The target is glycine cleavage system H protein.

Target sequence: MDRKLKFNESHEWIKDNGNGTITIGISDHAQQLLGDVVFVDLPKVGRKVKIGEGFSLVESAKVVSNIYAPVNGEIVEVNKILERKPELINEEPFNGGWIVKIKLTDNCNLDHLMTAGVYQASIEN

Starting nanobody, numbered sequentially along the chain: QVQLQESGGGLVQAGGSLRLSCAASGSKVSKYIMTWYRQAPGKQREWVATMLTSGFPSYASSVEGRFTLSRDNAKNTVYLQMNSLKPEDTAVYYCNLERGVTNYWGQGTQVTVSS

In silico complex, binder last:
């Protein structure tokens, strides 16, 4: 697990791209709990999101899980490959399995999110 | 197992108020993300408001300033206070609890706002 990643309490990982945008996906822990992913309901580019908003869904054979926005911002890119290869979420959760990129609002930062160490401790209990 | 029961819906005139309740059993509302959604006939389900485990509330732009989340941990219940209701708020309102990656849903409560 990349120690520079941040994590939401709903198991999204957040990579700060360093340019006012972030990339998000679901953690390795979350994809293990889900099992084999068969569908991702990707949002449209341009959609605005707020912290705690369920803006997308990941469906496995076992469950349907919400993806929650970790920041206030705007969807600027979606991983369209997941429409035909949703299993990338299982195979490469931190790489090819990324889901959306979000442009942060001017007043939004990442200080409310967990560090990788805090997140790792939270899922071990 | 986890069960959610919504209540407090009904028929109300525009400008009126309702308080929805989501009572949980089998899980504590304070430990997991609690979310309200709504669905009007012929429309996709729409996010309304989320309460994070910290108690921090977030609201859809369409309801911000009019709706207020609260939580009573002793009653294991989340509330949605809906003020200044508009006909476009007419929908079935659903409560959601996320534990791990599993989402639990209530059966919904109907809110109808007459003009």
């Amino acid at each position: 697990m990349d120690r520079k990643l941040k994590f939401n309490e709903s198991h999204e990982w957040i990579k700060d791209n360093g340019n006012g945008t972030i990339t998000i996906g679901i953690s390795d822990h979350a994809q293990q709990l889900l099992g084999d992913v068969v569908f991702v309901d990707l949002p449209k580019v341009g959609r605005k999101v707020k912290i705690g908003e369920g803006f997308s869904l990941v469906e496995s054979a076992k469950v349907v899980s919400n993806i929650y926005a970790p920041v206030n911002g705007e969807i600027v890119e979606v991983n369209k490959i997941l429409e035909r290869k949703p299993e990338l979420i299982n195979e490469e959760p931190f790489n090819g399995g990324w889901i959306v990129k979000i442009k942060l609002t001017d007043n939004c930062n990442l200080d409310h999110l967990m560090t990788a160490g805090v997140y790792q401790a939270s899922i071990e209990n | 197992q986890v069960q959610l029961q919504e209540s407090g819906g009904g028929l109300v005139q525009a400008g009126g108020s309702l308080r929805l309740s989501c009572a949980a059993s089998g899980s504590k509302v304070s430990k997991y993300i609690m979310t309200w959604y709504r669905q009007a006939p012929g429309k996709q389900r729409e996010w309304v408001a989320t309460m994070l485990t910290s108690g921090f509330p977030s609201y859809a732009s369409s309801v911000e300033g009019r709706f207020t989340l609260s939580r009573d941990n002793a009653k294991n219940t989340v509330y949605l206070q809906m003020n200044s209701l508009k006909p476009e708020d007419t929908a079935v309102y659903y409560c959601n609890l996320e534990r791990g990656v599993t989402n639990y849903w209530g059966q919904g409560t109907q809110v109808t706002v007459s003009s």

Every structure here is a prediction, and each verdict on binding comes from a computed assessment of the interface, not from measurement.

## Round 1: L52P

Binder Leu52, in CDR2, rests against target Glu9. Following L52P, the binder is predicted to bind more weakly. No reliable bound arrangement emerges, so contacts cannot explain the result, though proline's rigid backbone may distort the loop. The starting design remains the template.

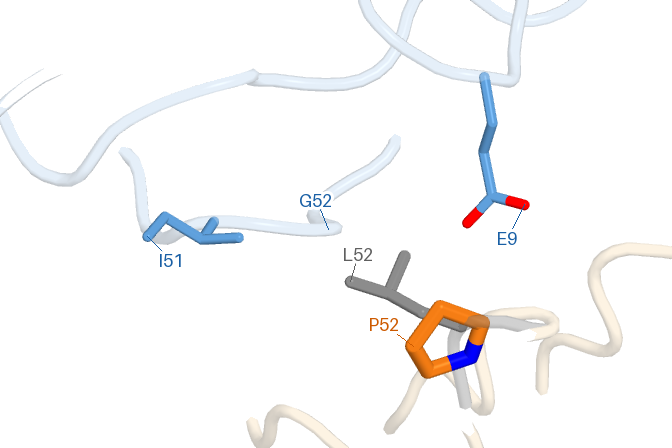
L52P beside target Glu9, Ile51 and Gly52, with the old side chain gray, the new one orange and target residues blue. Here and below, any dashes link polar atoms that lie close in one sampled model; the description keeps to bonds found in a majority of the models.

## Round 2: T50R

Binder Thr50, also in CDR2, lies against target Gly52 and hydrogen-bonds to its backbone. What is modeled here is T50R, and it appears to impair binding. The complex becomes uncertain, perhaps because a long, charged arginine cannot fit so close to the target's main chain. Thr50 stays.

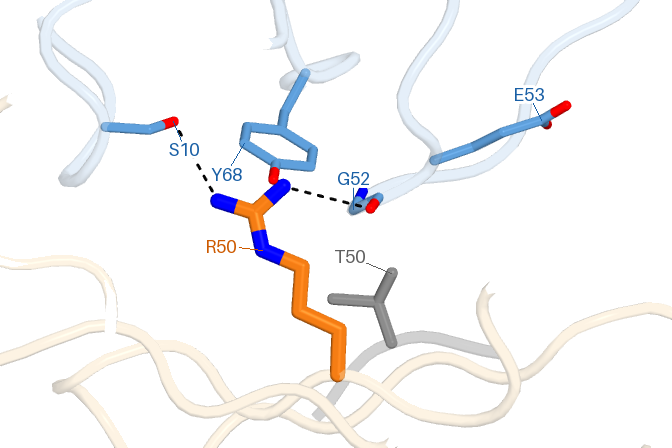
T50R with target Ser10, Gly52, Glu53 and Tyr68.

## Round 3: I33L

Binder Ile33, in CDR1, touches target Glu9 and Ser10. The predicted binding outlook for I33L is strongly positive. Leucine keeps Glu9 and trades Ser10 for target Tyr68, while binder Ser61 loses a hydrogen bond to target Lys50. Branching farther from the backbone probably lets this nonpolar side chain reach the aromatic ring. I33L enters the template.

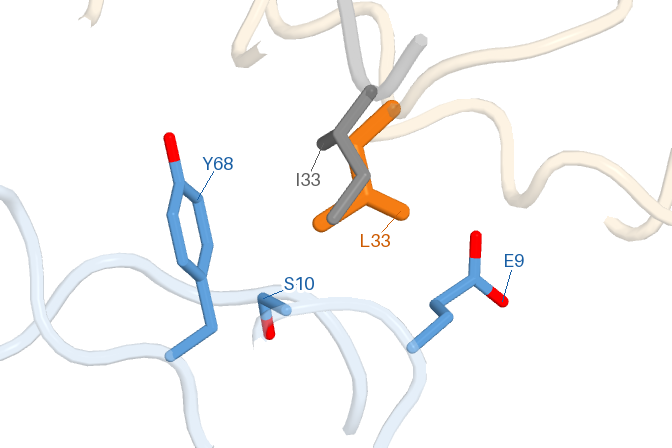
I33L among target Glu9, Ser10 and Tyr68.

## Round 4: T53H

Binder Thr53, in CDR2, sits against target Glu9 and hydrogen-bonds to it through both side chain and backbone. The T53H variant loses much of its predicted affinity. It has no dependable placement on the target; plausibly the larger ring cannot reproduce the hydroxyl's close fit to the carboxylate. The template keeps Thr53.

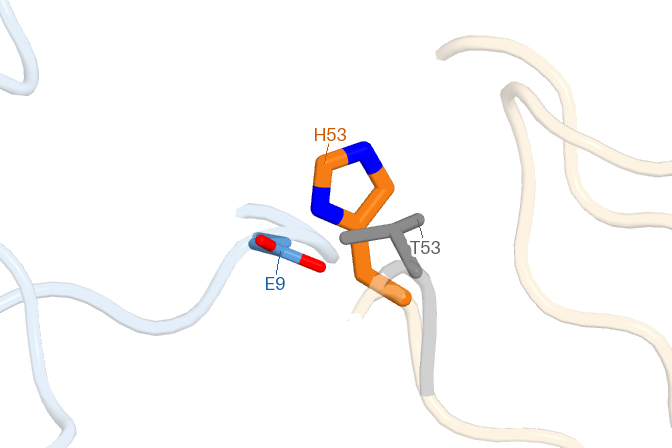
T53H next to target Glu9.

## Round 5: L52M

In the current template, binder Leu52 leans on target Ile51. Following L52M, the binder is expected to bind more weakly. Methionine keeps Ile51 and adds target Gly52, but binder Asn103 loses a hydrogen bond to target Tyr68. As with proline, the site may prefer leucine's particular shape to other nonpolar options. The swap is dropped.

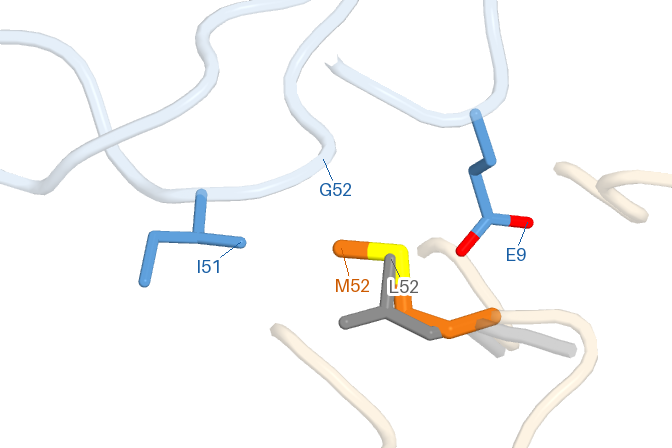
L52M with target Glu9, Ile51 and Gly52.

## Round 6: L33Q

Binder Leu33 contacts target Glu9 and Tyr68. The modeled swap is L33Q, and it appears to impair binding severely. No trustworthy complex is available to inspect, but a polar amide is probably a poor substitute for a hydrocarbon against the tyrosine ring. Leucine is retained.

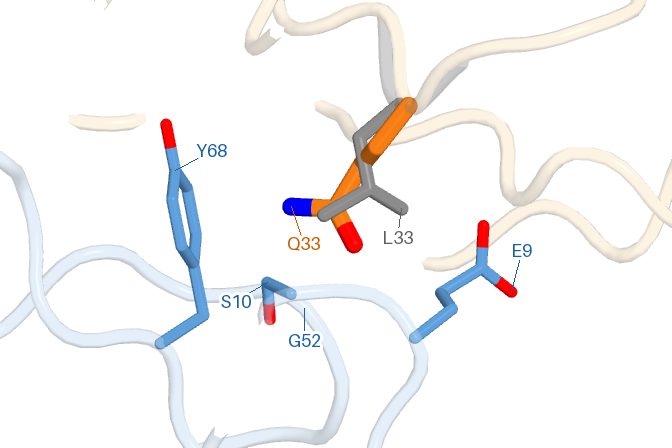
L33Q amid target Glu9, Ser10, Gly52 and Tyr68.

## Round 7: Y59F

Binder Tyr59, in CDR2, hydrogen-bonds through its backbone to target Lys50. The computed binding outlook for Y59F is neutral. Phenylalanine makes the same backbone bond, which suggests that the hydroxyl contributes little. With nothing gained, the template keeps tyrosine.

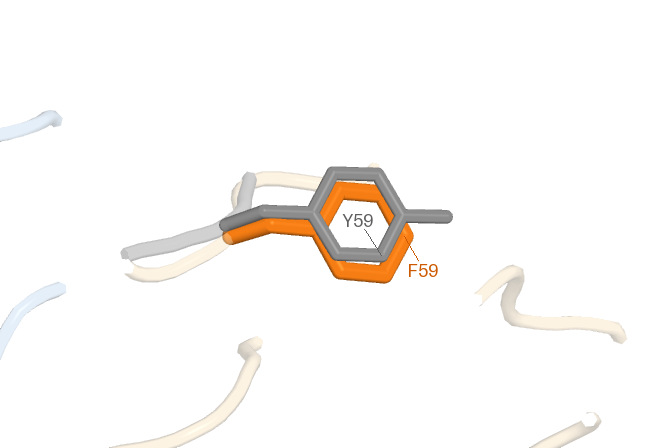
Y59F, with no target residue near enough to be drawn.

## Round 8: G100D

Binder Gly100, in CDR3, only grazes target His11 and Leu33. The G100D variant gains predicted affinity. Aspartate settles against the target's Leu33, in a helix. Having a side chain here may fill a gap or steady the loop; no salt bridge appears, so the role of the charge is unclear. G100D joins I33L in the template.

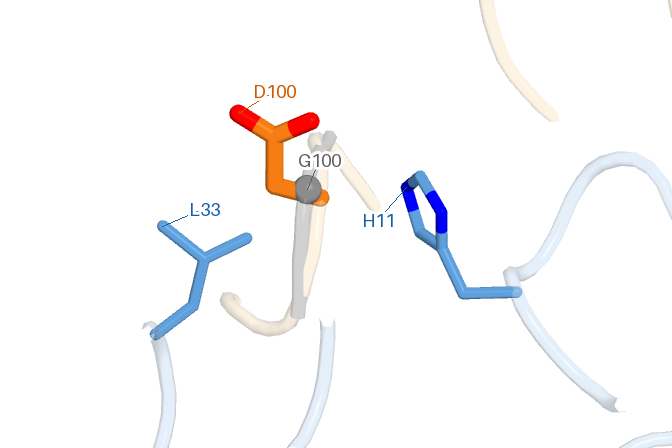
G100D near target His11 and Leu33.

## Round 9: S58F

Binder Ser58, in CDR2, hydrogen-bonds to the backbone of target Ile51. Following S58F, the binder is predicted to bind far more weakly. Its position on the target is unresolved. Phenylalanine cannot make the hydroxyl's bond and is probably too bulky this near the target loop. Ser58 stays.

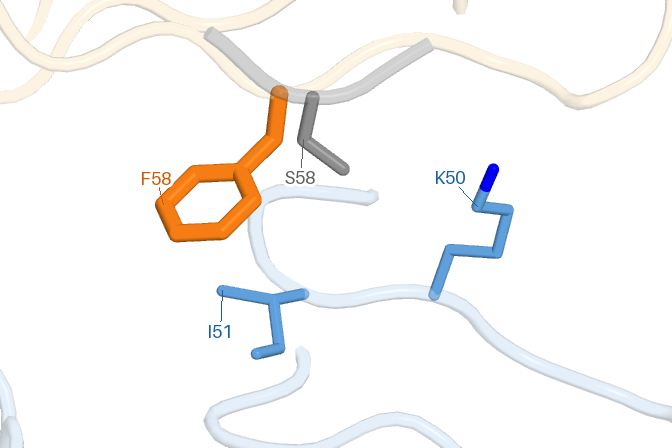
S58F beside target Lys50 and Ile51.

## Round 10: N103D

Binder Asn103, in CDR3, hydrogen-bonds to Asn66 on a target strand. N103D is modeled next, and it appears to weaken binding sharply. Aspartate nonetheless lies against Asn66 and bonds to its side chain and backbone, as well as to target Tyr68. Meanwhile, binder Glu98 loses its own bond to Tyr68. The carboxylates may compete for the tyrosine, and burying a charge could cost more than the new bonds repay. The swap is discarded.

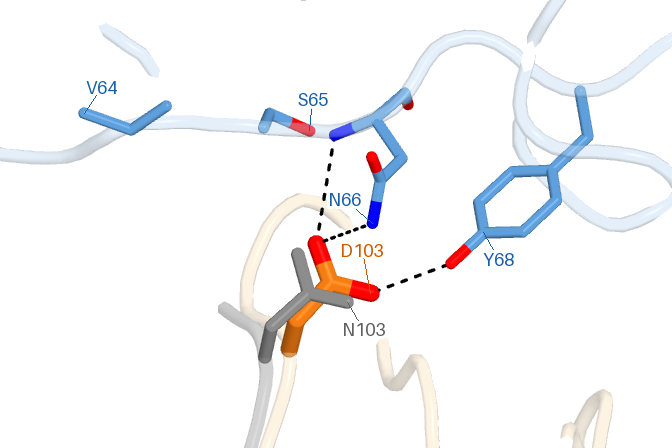
N103D with target Val64, Ser65, Asn66 and Tyr68.

## Round 11: L33K

Binder Leu33 still lies against target Glu9 and Tyr68. The predicted binding outlook for L33K is strongly negative. Lysine touches both residues and adds a hydrogen bond to target Ser10, so the contacts alone do not explain the loss. Together with glutamine, it suggests that polar groups are costly to bury here, even beside an acidic residue. Leucine remains.

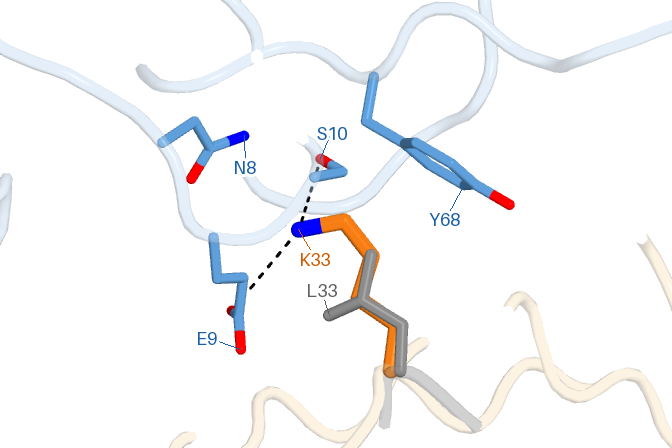
L33K among target Asn8, Glu9, Ser10 and Tyr68.

## Round 12: L52F

Binder Leu52 rests on target Ile51. The L52F variant suffers a large loss of computed affinity. The ring reaches target Glu9, Ile51 and Gly52, and binder Ser58 now also presses on Ile51. The wider contact may reflect crowding. Since proline and methionine also fall short, leucine's size and shape seem to matter, and it stays in the template.

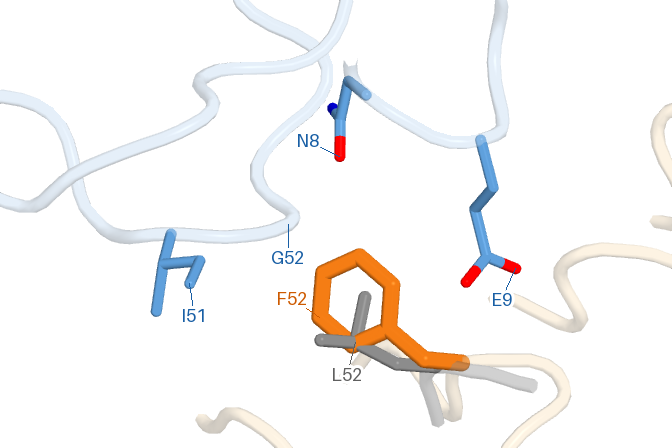
L52F with target Asn8, Glu9, Ile51 and Gly52.

## Round 13: E98F

Binder Glu98, in CDR3, lies against target Tyr68 and hydrogen-bonds to it. Following E98F, the binder is expected to bind more strongly. Phenylalanine gives up that bond, keeps touching Tyr68 and extends to target Ser10. A broad aromatic face probably suits this patch better than a partly buried carboxylate. The template now carries I33L/E98F/G100D.

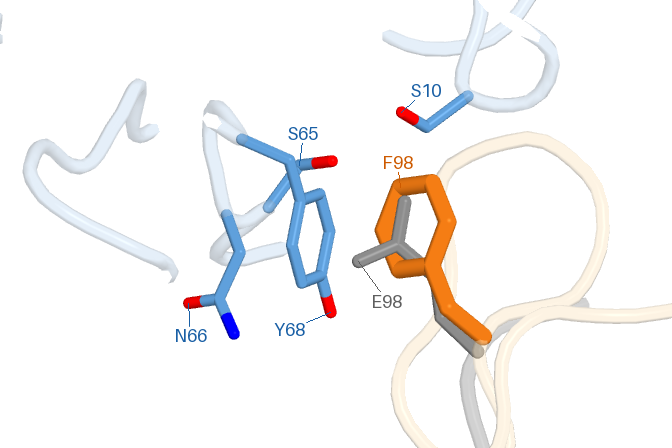
E98F amid target Ser10, Ser65, Asn66 and Tyr68.

## Round 14: S58T

Binder Ser58 offers its hydroxyl to the backbone of target Ile51. Here the modeled swap is S58T, and it appears to leave binding about the same. Threonine preserves the bond and adds nonpolar contact with Ile51. Set beside phenylalanine, this suggests that a small hydroxyl side chain is what counts. The template keeps serine.

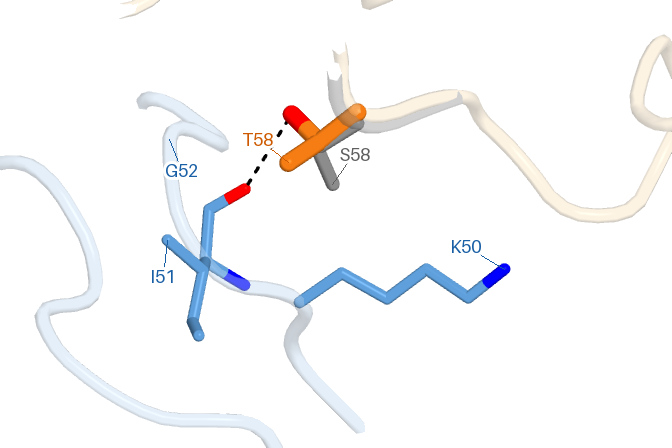
S58T beside target Lys50, Ile51 and Gly52.

## Round 15: N96S

Binder Asn96, at the base of CDR3, just brushes target Tyr68. The computed binding outlook for N96S is neutral. Serine makes no consistent contact with the target, and binder Asn103 loses hydrogen bonds to target Asn66 and the backbone of Val64. Those bonds may therefore be worth less than they look. Asn96 is retained.

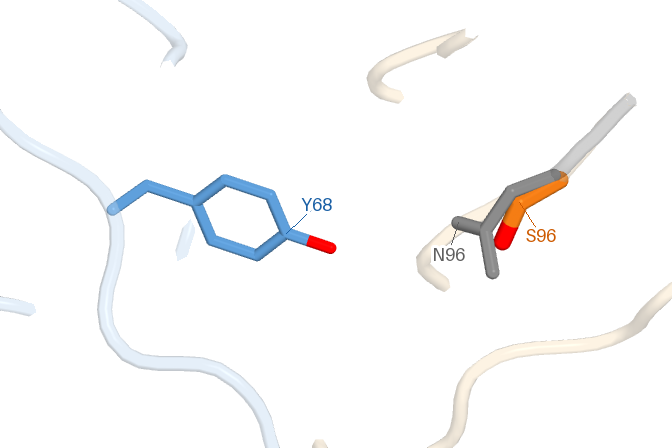
N96S near target Tyr68.

## Round 16: F98I

Binder Phe98 spans target Ser10 and Tyr68. The F98I variant loses much of its predicted affinity. Isoleucine touches only Tyr68, binder Leu33 loses contact with that tyrosine, and binder Asn103 loses its bonds to target Val64 and Asn66. Those bonds also vanish with N96S at no evident cost, so poorer packing around Tyr68 is the likelier cause. Being nonpolar seems insufficient here without the ring's reach and flat shape. Phe98 stays.

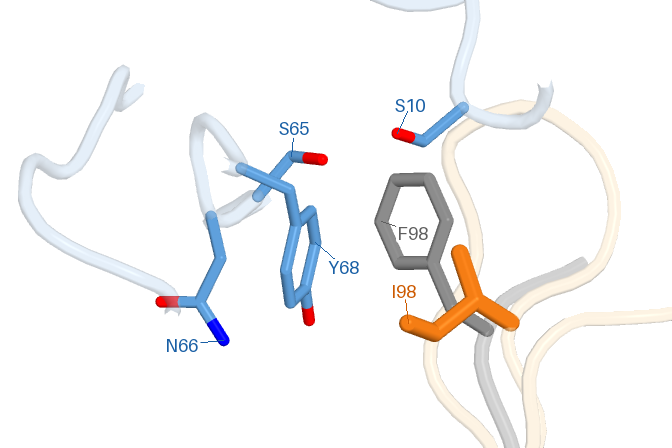
F98I with target Ser10, Ser65, Asn66 and Tyr68.

## The resulting design

The best design overall is I33L/E98F/G100D. It is predicted to bind far more strongly than the starting nanobody, and its interface is modeled with confidence.

Final sequence: QVQLQESGGGLVQAGGSLRLSCAASGSKVSKYLMTWYRQAPGKQREWVATMLTSGFPSYASSVEGRFTLSRDNAKNTVYLQMNSLKPEDTAVYYCNLFRDVTNYWGQGTQVTVSS

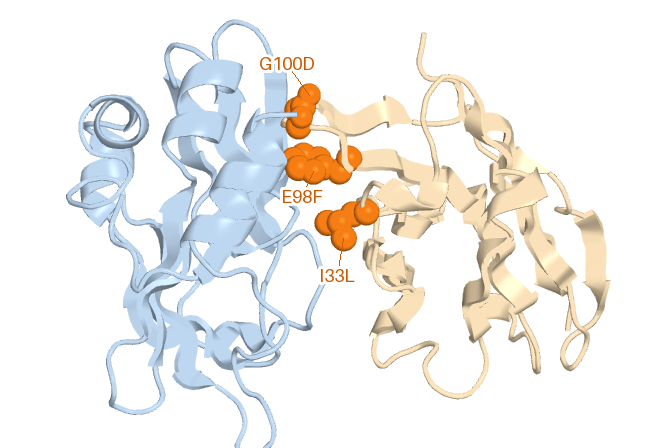
The whole final complex, with the target pale blue, the binder pale orange and side chains that differ from the start as orange spheres.

## What the predictions favor

The predictions favor well-shaped nonpolar side chains around target Tyr68: leucine at binder position 33, which also meets target Glu9, and phenylalanine at 98, which also meets target Ser10. Against the target's Leu33, aspartate at binder position 100 is preferred to glycine.

In CDR2 they favor small hydroxyl side chains: Thr50 for the backbone of target Gly52, Thr53 for target Glu9, and serine or threonine at 58 for the backbone of target Ile51. Leucine is the best residue tried at binder position 52, and neutral asparagine is preferred to aspartate at 103. Binder positions 59 and 96 tolerate the conservative swaps tried.

Other contacts are present in both the starting and final models but go untested. Binder Tyr37 hydrogen-bonds to target Asn66, binder Trp47 covers target Lys50, Gly52 and Glu53, and binder Glu64 forms a salt bridge with Lys50. Binder Val101 nestles against target Ala30, Leu33 and Leu34.

The models argue against bulky replacements at binder positions 50, 53 and 58, proline, methionine or phenylalanine at 52, polar or charged groups at 33, and isoleucine at 98. Extra contacts alone are a poor guide, since several swaps add them while predicted binding weakens.